Designing a minibinder against a cyclophilin-like domain

The target is a cyclophilin TM1367-like domain-containing protein from Hyphomicrobiales.

Target sequence: MSTTVRITIGDTAIDAVCRDTPTARAVVEACPFTAEANVWGEEVFFSAPIDAGDEADQKQVVEPGEIAYWVQGGAIAIGFGPTPASTGDEIRLVAPTNIWADAVGDVRALKAAKAGDPVRVEAV

Starting binder: RVIHMTAKEILKLLTPKNRKKLEAVVNGEAYSVDNDDGTIVMASDDDTVYMQIGDEYYKVDISDYR

Structure prediction before any mutation:
């Protein structure tokens, strides 16, 4: 049985199916919480009120649908296309990140997100 | 398009407010954001900071700043 977290950014909702990782458990334990969206190229990131450390299998270049946690920034990140750090069409985050969940559906829906949009994260 | 600069070069372009954001990140903050003026500053590798100022993106080498 897996836990699903719903991440709502403005009017866009993304369901995230948690992996079995320490970061995923910390996110679920912190739910529900709110934040404010930041937009960085084709990436949305926002603060998460969790205390998680670097995991051994971090990724900086992610696959579409992988939902990340940036330990230094204390932020959940969802890349859906190229960022200022990318070469070509890769989804490159600013730093290596813990991958903690997989999105249901197409994360390119997040093209609609704007800086300052309210974020709500809740377990479903 | 991302413009590559050194910290010394970009300091000549920054407002006092945006200079404080760069300095915060150089001094150890992971990022600094002001949504009112569309500015994001983010730490990357040891000597790299990314700055977004409105629609402009900069990759800043801070090796000479430290």
């Amino acid at each position: 049985m897996s836990t699903t977290v719903r991440i709502t950014i403005g009017d866009t909702a993304i369901d995230a199916v948690c992996r079995d990782t320490p970061t995923a458990r910390a996110v679920v334990e912190a739910c529900p919480f709110t934040a404010e969206a930041n937009v960085w190229g084709e990436e949305v990131f926002f603060s998460a009120p969790i205390d998680a450390g670097d995991e051994a299998d971090q990724k900086q270049v992610v696959e579409p649908g992988e939902i990340a946690y940036w330990v230094q920034g204390g932020a959940i990140a969802i890349g859906f296309g190229p960022t200022p750090a990318s070469t070509g069409d890769e989804i490159r985050l600013v730093a290596p990140t813990n991958i903690w969940a997989d999105a249901v559906g197409d994360v390119r829906a997040l093209k609609a997100a704007k800086a300052g949009d309210p974020v709500r994260v809740e377990a479903v | 398009r991302v413009i590559h600069m050194t910290a010394k070069e970009i300091l000549k372009l920054l407002t006092p407010k945006n200079r404080k954001k760069l300095e915060a990140v150089v001094n150890g903050e992971a990022y600094s954001v002001d949504n009112d003026d569309g500015t994001i500053v983010m730490a990357s590798d040891d000597d790299t900071v990314y700055m977004q100022i409105g629609d402009e993106y900069y990759k800043v080498d801070i090796s000479d700043y430290r």

The structures and effects described here are computational predictions, not binding measurements.

Problem: Each mutant is compared with the template, the best design so far, initially the starting binder. Its loop residue Ala30 rests against the target's Trp70 and Gln72. What does Ala30→Leu do?

Solution: The modelled interaction gets much weaker. Leucine meets the same residues, so its extra bulk probably crowds the site.

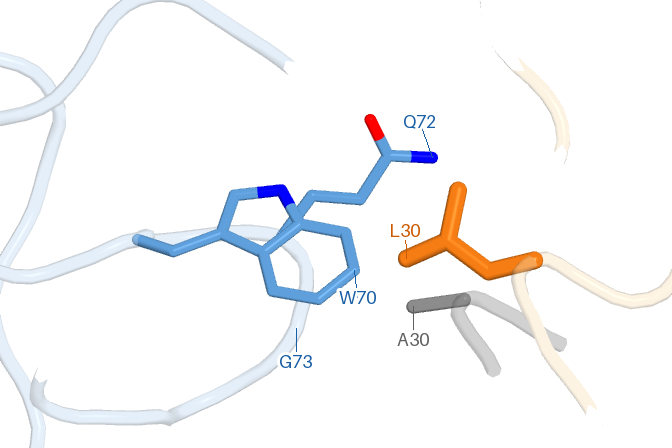
Ala30→Leu near the target's Trp70 and Gln72, with the old side chain gray, the new one orange and target residues blue. The close-ups each come from a single predicted structure, whose polar contacts are dashed; the text follows the consensus of the predictions, so the two can differ.

Problem: In the binder's third strand, Ile40 grazes the target's Val39, Trp40 and Phe45, while Ser44 hydrogen-bonds to the backbone of target Val94. How does Ile40→Arg with Ser44→Met fare?

Solution: Predicted binding falls sharply, and no reliable pose emerges. Placing a charge beside aromatic rings or removing serine's hydroxyl could each be costly.

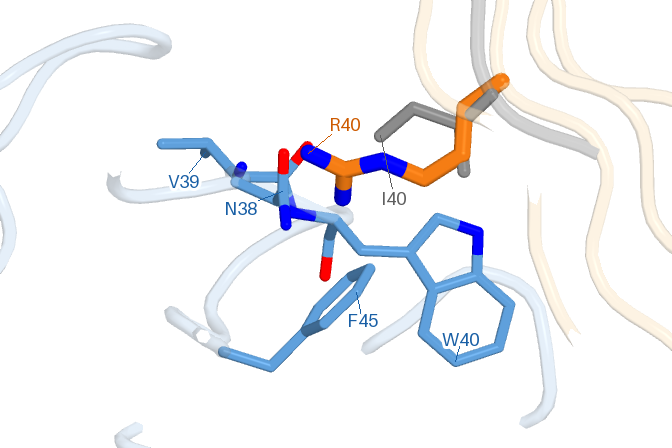
Ile40→Arg, overlaid on the template's pose, near target Val39, Trp40 and Phe45.

Problem: The binder's loop residue Asn35 touches target Ala115, while Asp37 has no steady partner. What follows from Asn35→His and Asp37→Glu?

Solution: The modelled interaction gets stronger, and this mutant becomes the template. His35 hydrogen-bonds to the target's Asn38 and Ala37 backbone and lies against Ala115 and Gly116. Glu37 still has no lasting contact. Histidine's polar ring is a plausible contributor, though the changes are not separated.

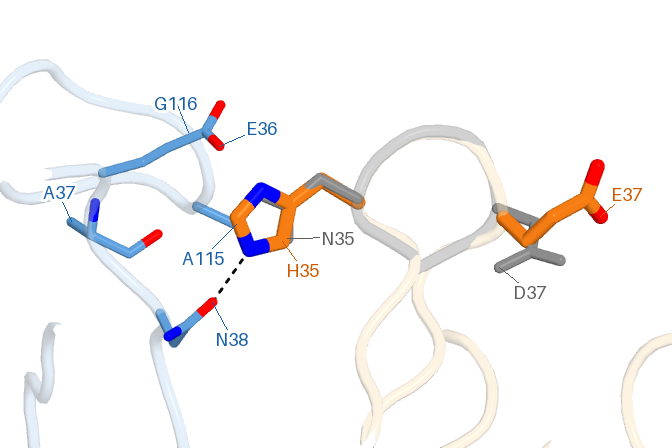
Asn35→His and Asp37→Glu, with target Ala37, Asn38, Ala115 and Gly116.

Problem: The binder's His35 now bonds to target Ala37 and Asn38, and Ser44 to Val94. What about His35→Ile with Ser44→Ile?

Solution: The pair is predicted to diminish binding greatly, leaving the binder's placement uncertain. Neither isoleucine side chain can hydrogen-bond, which may weaken two anchors at once.

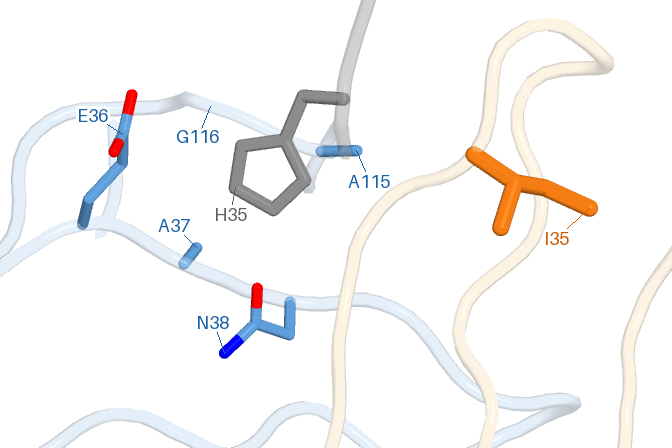
His35→Ile, overlaid on the template's pose, near target Ala37, Asn38 and Ala115.

Problem: Ala43, in the binder's third strand, only brushes the target's Trp70, Gln72 and Val94. Does Ala43→Lys matter?

Solution: It is predicted to boost binding and is carried forward. Lysine brushes the same residues just as lightly, so the contacts do not explain the gain.

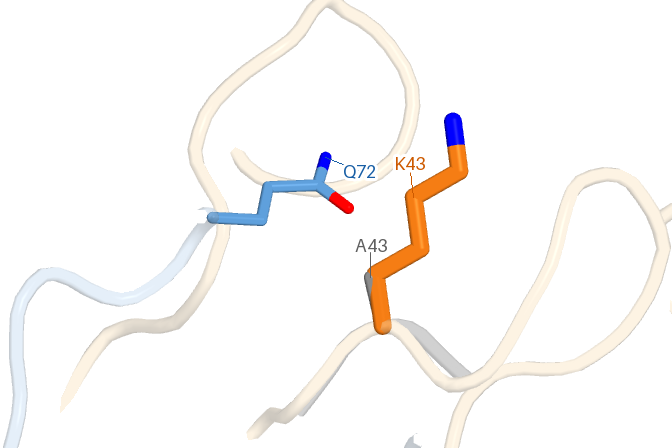
Ala43→Lys beside target Gln72.

Problem: The binder's Val2, in a loop, and Tyr50 and Tyr57, in adjacent strands, all touch target Pro84. Tyr50 also meets Trp40 and Ala85. What do Val2→Ile, Tyr50→Phe and Tyr57→Lys do together?

Solution: The modelled interaction gets far weaker. All those contacts persist, leaving the cause unclear, though proline often favors aromatic neighbors and lysine removes one.

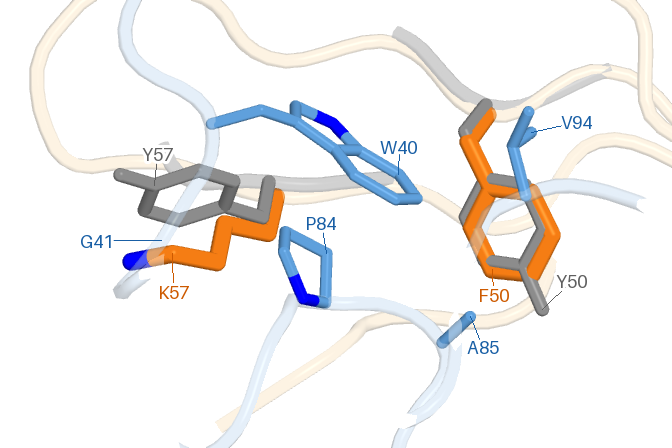
Tyr50→Phe and Tyr57→Lys, with target Trp40, Pro84 and Ala85.

Problem: Tyr31, in the binder's second strand, lies against the target's Phe45, Trp70 and Gly73 and hydrogen-bonds to Ser47. What if Tyr31→His joins Val2→Ala and Tyr57→His, both at target Pro84?

Solution: Predicted binding declines. His31 keeps only Trp70 and Gly73, while the binder's Val33 picks up target Asn38. His57 still touches Pro84, but Ala2 hardly reaches it. Thinner packing around the proline may contribute, though no change is isolated.

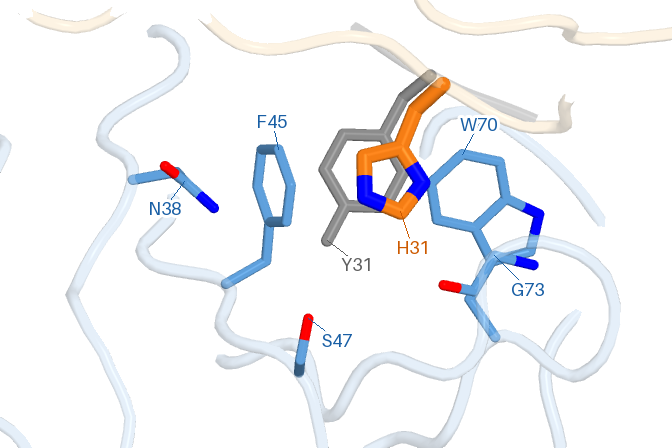
Tyr31→His, with target Phe45, Ser47, Trp70 and Gly73.

Problem: What does Tyr31→Ser do alone, removing the ring that meets target Phe45, Trp70 and Gly73 and the hydroxyl that reaches Ser47?

Solution: The modelled interaction stays about the same, and the template is kept. Ser31 touches only Trp70, and the binder's Val33 again gains target Asn38. Despite its many contacts, tyrosine appears dispensable here.

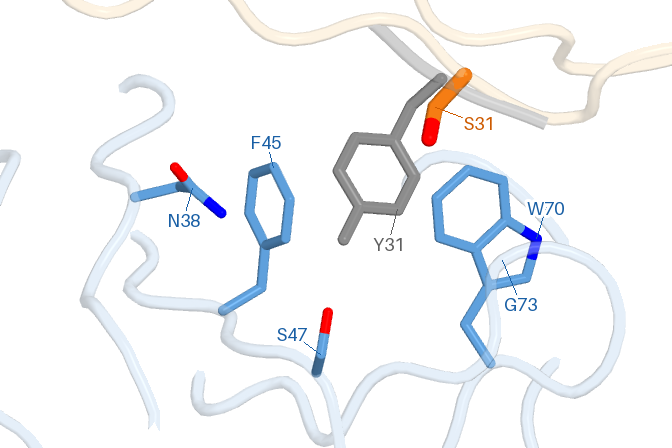
Tyr31→Ser, with target Phe45, Ser47 and Trp70.

Problem: The binder's Met42, in the third strand, nestles among target Trp40, Phe45, Trp70 and Val94. His35 bonds to target Asn38 and touches Glu36, Ala115 and Gly116, while Asp34 has no steady partner. How do Asp34→Asn, His35→Asn and Met42→Gln fare?

Solution: Together they are predicted to diminish binding. Asn34 gains Phe45, but Asn35 loses its hydrogen bond and Gln42 loses Trp40. Other contacts shift, with the binder's Ala30 leaving Trp70 and Gln72. The shorter reach at 35 or 42 may loosen the fit.

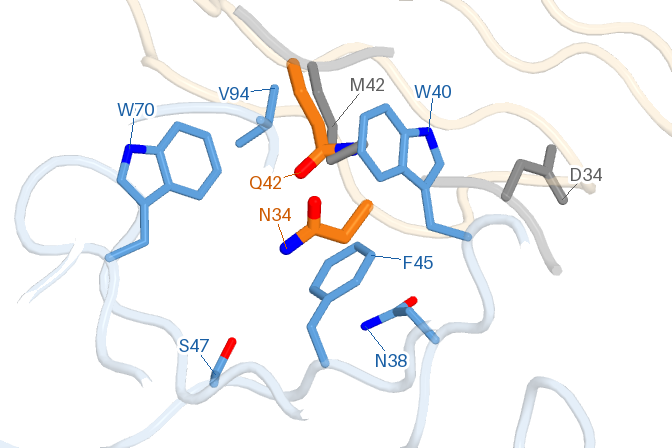
Met42→Gln and Asp34→Asn, with target Trp40, Phe45, Trp70 and Val94.

Problem: The binder's Ser44 hydrogen-bonds to the backbone of target Val94. What happens with Ser44→Ile alone?

Solution: The modelled interaction gets weaker. Isoleucine finds no steady contact, suggesting that this spot needs a small hydrogen-bonding group more than hydrophobic bulk.

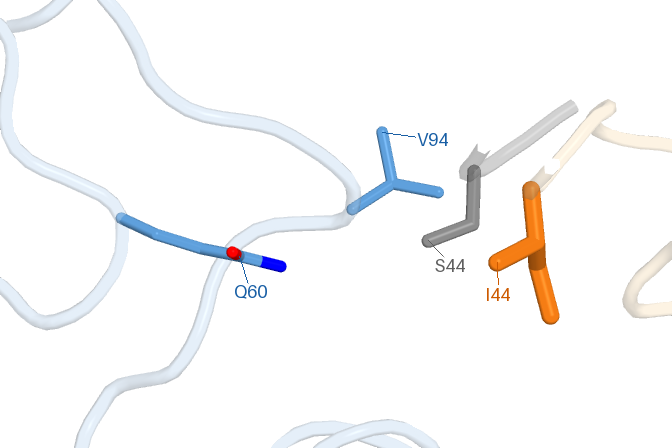
Ser44→Ile near target Gln60 and Val94.

Problem: Val33, in the binder's second strand, lightly touches target Asn38. What is the effect of Val33→Asn?

Solution: Predicted binding drops, even though Asn33 hydrogen-bonds to Asn38. Valine suits strands better than asparagine does, and the new bond may not repay the cost of shedding water.

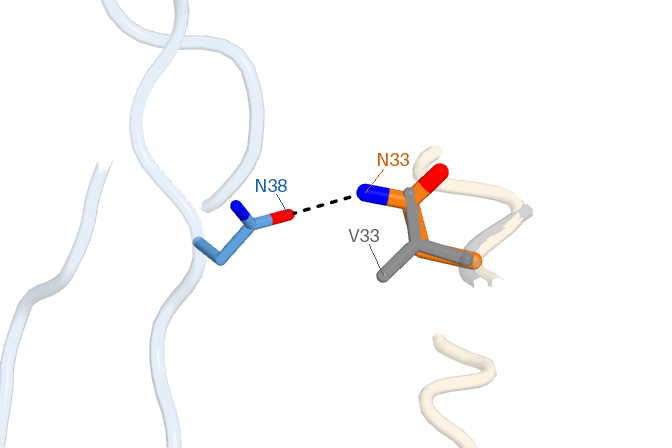
Val33→Asn beside target Asn38.

Problem: The binder's Tyr31 and Met42 both touch target Phe45 and Trp70, with Tyr31 also bonding to Ser47. What comes of Tyr31→Phe with Met42→Arg?

Solution: The modelled interaction weakens drastically, with no dependable pose. Since serine at 31 also loses the Ser47 bond without harm, trouble fitting the new side chains into this template seems the likelier cause.

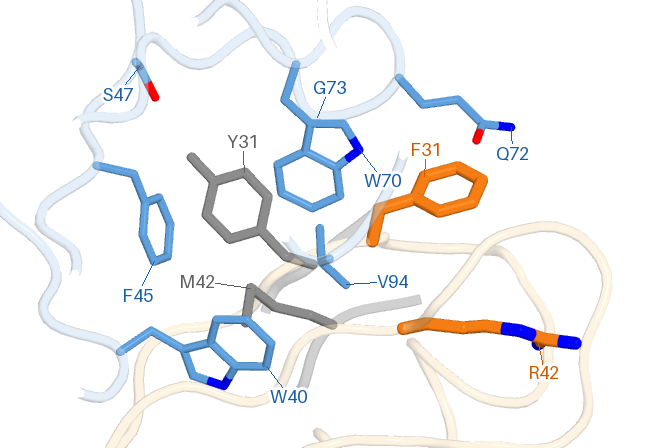
Tyr31→Phe and Met42→Arg, with target Trp40, Phe45, Ser47 and Trp70.

Problem: The binder's Ala30 rests on target Trp70 and Gln72, and His35 sits by Glu36, Asn38, Ala115 and Gly116. What do Ala30→Thr and His35→Lys bring?

Solution: They are predicted to diminish binding severely. Yet Thr30 adds Gly73 and a hydrogen bond to the Gln72 backbone, and Lys35 forms a salt bridge with Glu36, though it loses Ala115. Crowding at 30 would fit the leucine result, but lysine could share the blame.

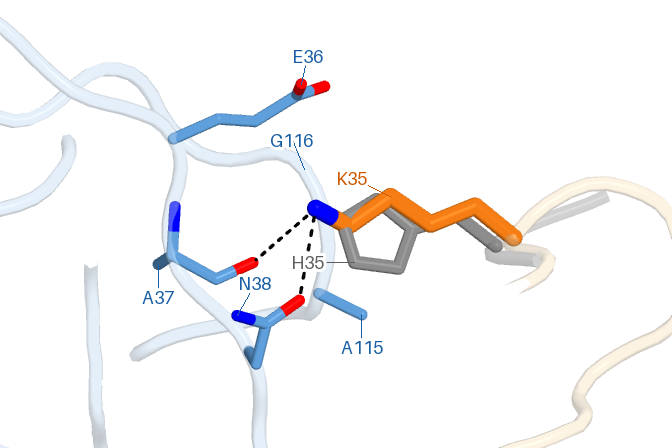
His35→Lys, with target Glu36, Asn38, Ala115 and Gly116.

Problem: The binder's Tyr31 covers target Phe45, Trp70 and Gly73, and Tyr50 covers Trp40, Pro84 and Ala85. How does Tyr31→Pro with Tyr50→Ile fare?

Solution: Predicted binding is far weaker, and the pose cannot be trusted. Proline lacks a backbone NH and may disrupt the strand, while isoleucine removes a broad packing face.

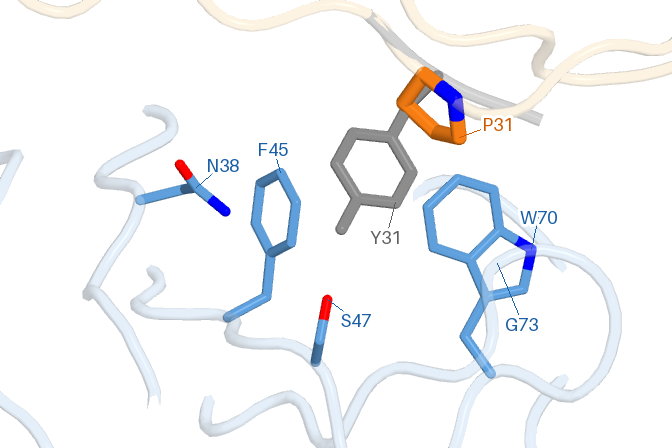
Tyr31→Pro, overlaid on the template's pose, near target Phe45, Trp70 and Gly73.

Problem: The binder's Ala30, Tyr31 and Met42 all touch target Trp70. What happens when Ala30→Gly accompanies Tyr31→Phe and Met42→Arg?

Solution: The modelled interaction gets stronger, giving a new template. Gly30 only skims the target, and Phe31 retains tyrosine's packing without the Ser47 bond. Arg42 keeps methionine's partners and adds a salt bridge to target Glu43, while the binder's Lys43 settles against Gln72.

Only glycine distinguishes this from the earlier Phe31 and Arg42 mutant, so it makes the difference in this setting. Its small size or flexibility may let arginine lay its long chain among the aromatic rings and reach the acid.

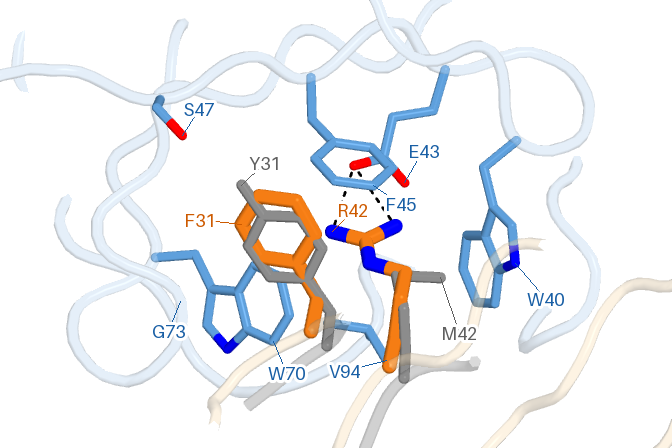
Tyr31→Phe and Met42→Arg, with target Trp40, Glu43, Phe45 and Trp70.

Problem: The binder's Ile40 now sits against target Trp40 and Phe45. What does Ile40→Ala do?

Solution: A large loss of binding is predicted. Alanine keeps Trp40 but misses Phe45, probably leaving a hydrophobic gap. New contacts, including the binder's Gln52 and Tyr57 on Trp40, do not compensate.

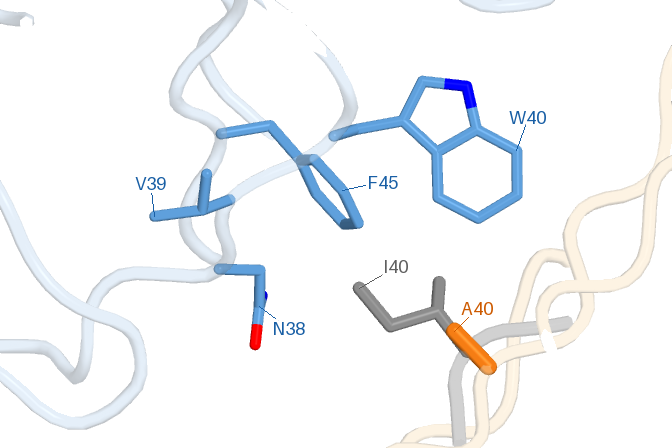
Ile40→Ala beside target Trp40 and Phe45.

Problem: The binder's Lys43 leans on target Gln72. How does Lys43→Asn compare?

Solution: The modelled interaction gets much weaker. Asn43 still touches Gln72, but the binder's Ile40 loses target Trp40, while Val33 gains Asn38. Lysine's length or charge may help seat the strand, consistent with its advantage over alanine.

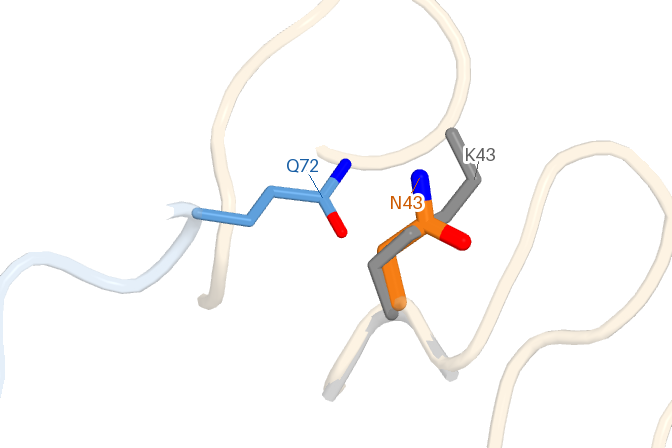
Lys43→Asn beside target Gln72.

The best design carries Ala30→Gly, Tyr31→Phe, Asn35→His, Asp37→Glu, Met42→Arg and Ala43→Lys. It has a confidently modelled interface and is predicted to bind far more strongly than the starting binder.

Final binder: RVIHMTAKEILKLLTPKNRKKLEAVVNGEGFSVDHDEGTIVRKSDDDTVYMQIGDEYYKVDISDYR

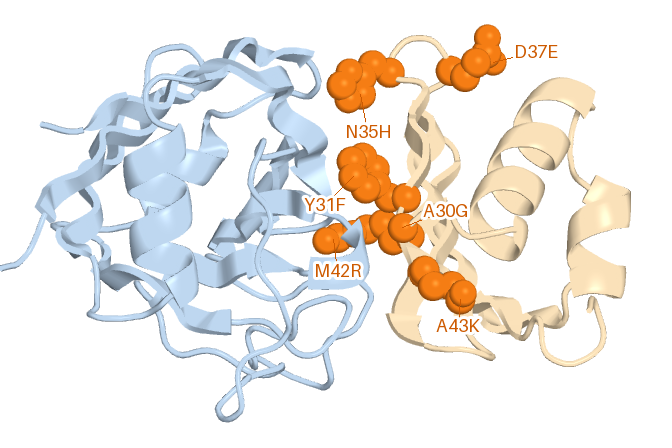
The final complex, with the target pale blue, the binder pale orange and side chains that differ from the start as orange spheres.

The predictions favor a binder that covers the target's Trp40, Phase45-and-Trp70 face. Binder position 40 wants a substantial hydrophobic side chain such as isoleucine. Arginine at 42 can pack there and reach target Glu43, but it succeeds alongside Phe31 only when glycine occupies 30. Position 31 otherwise tolerates serine.

Around that center, the favored designs keep histidine at 35 bonding to target Ala37 and Asn38, lysine at 43 by Gln72, and serine at 44 bonding to the Val94 backbone. Val2, Tyr50 and Tyr57 surround target Pro84, though their individual roles are untested. The predictions argue against bulk at 30 or 44, shorter side chains at 40 or 43, asparagine at 33, and assuming that an extra hydrogen bond or salt bridge is enough to improve a design.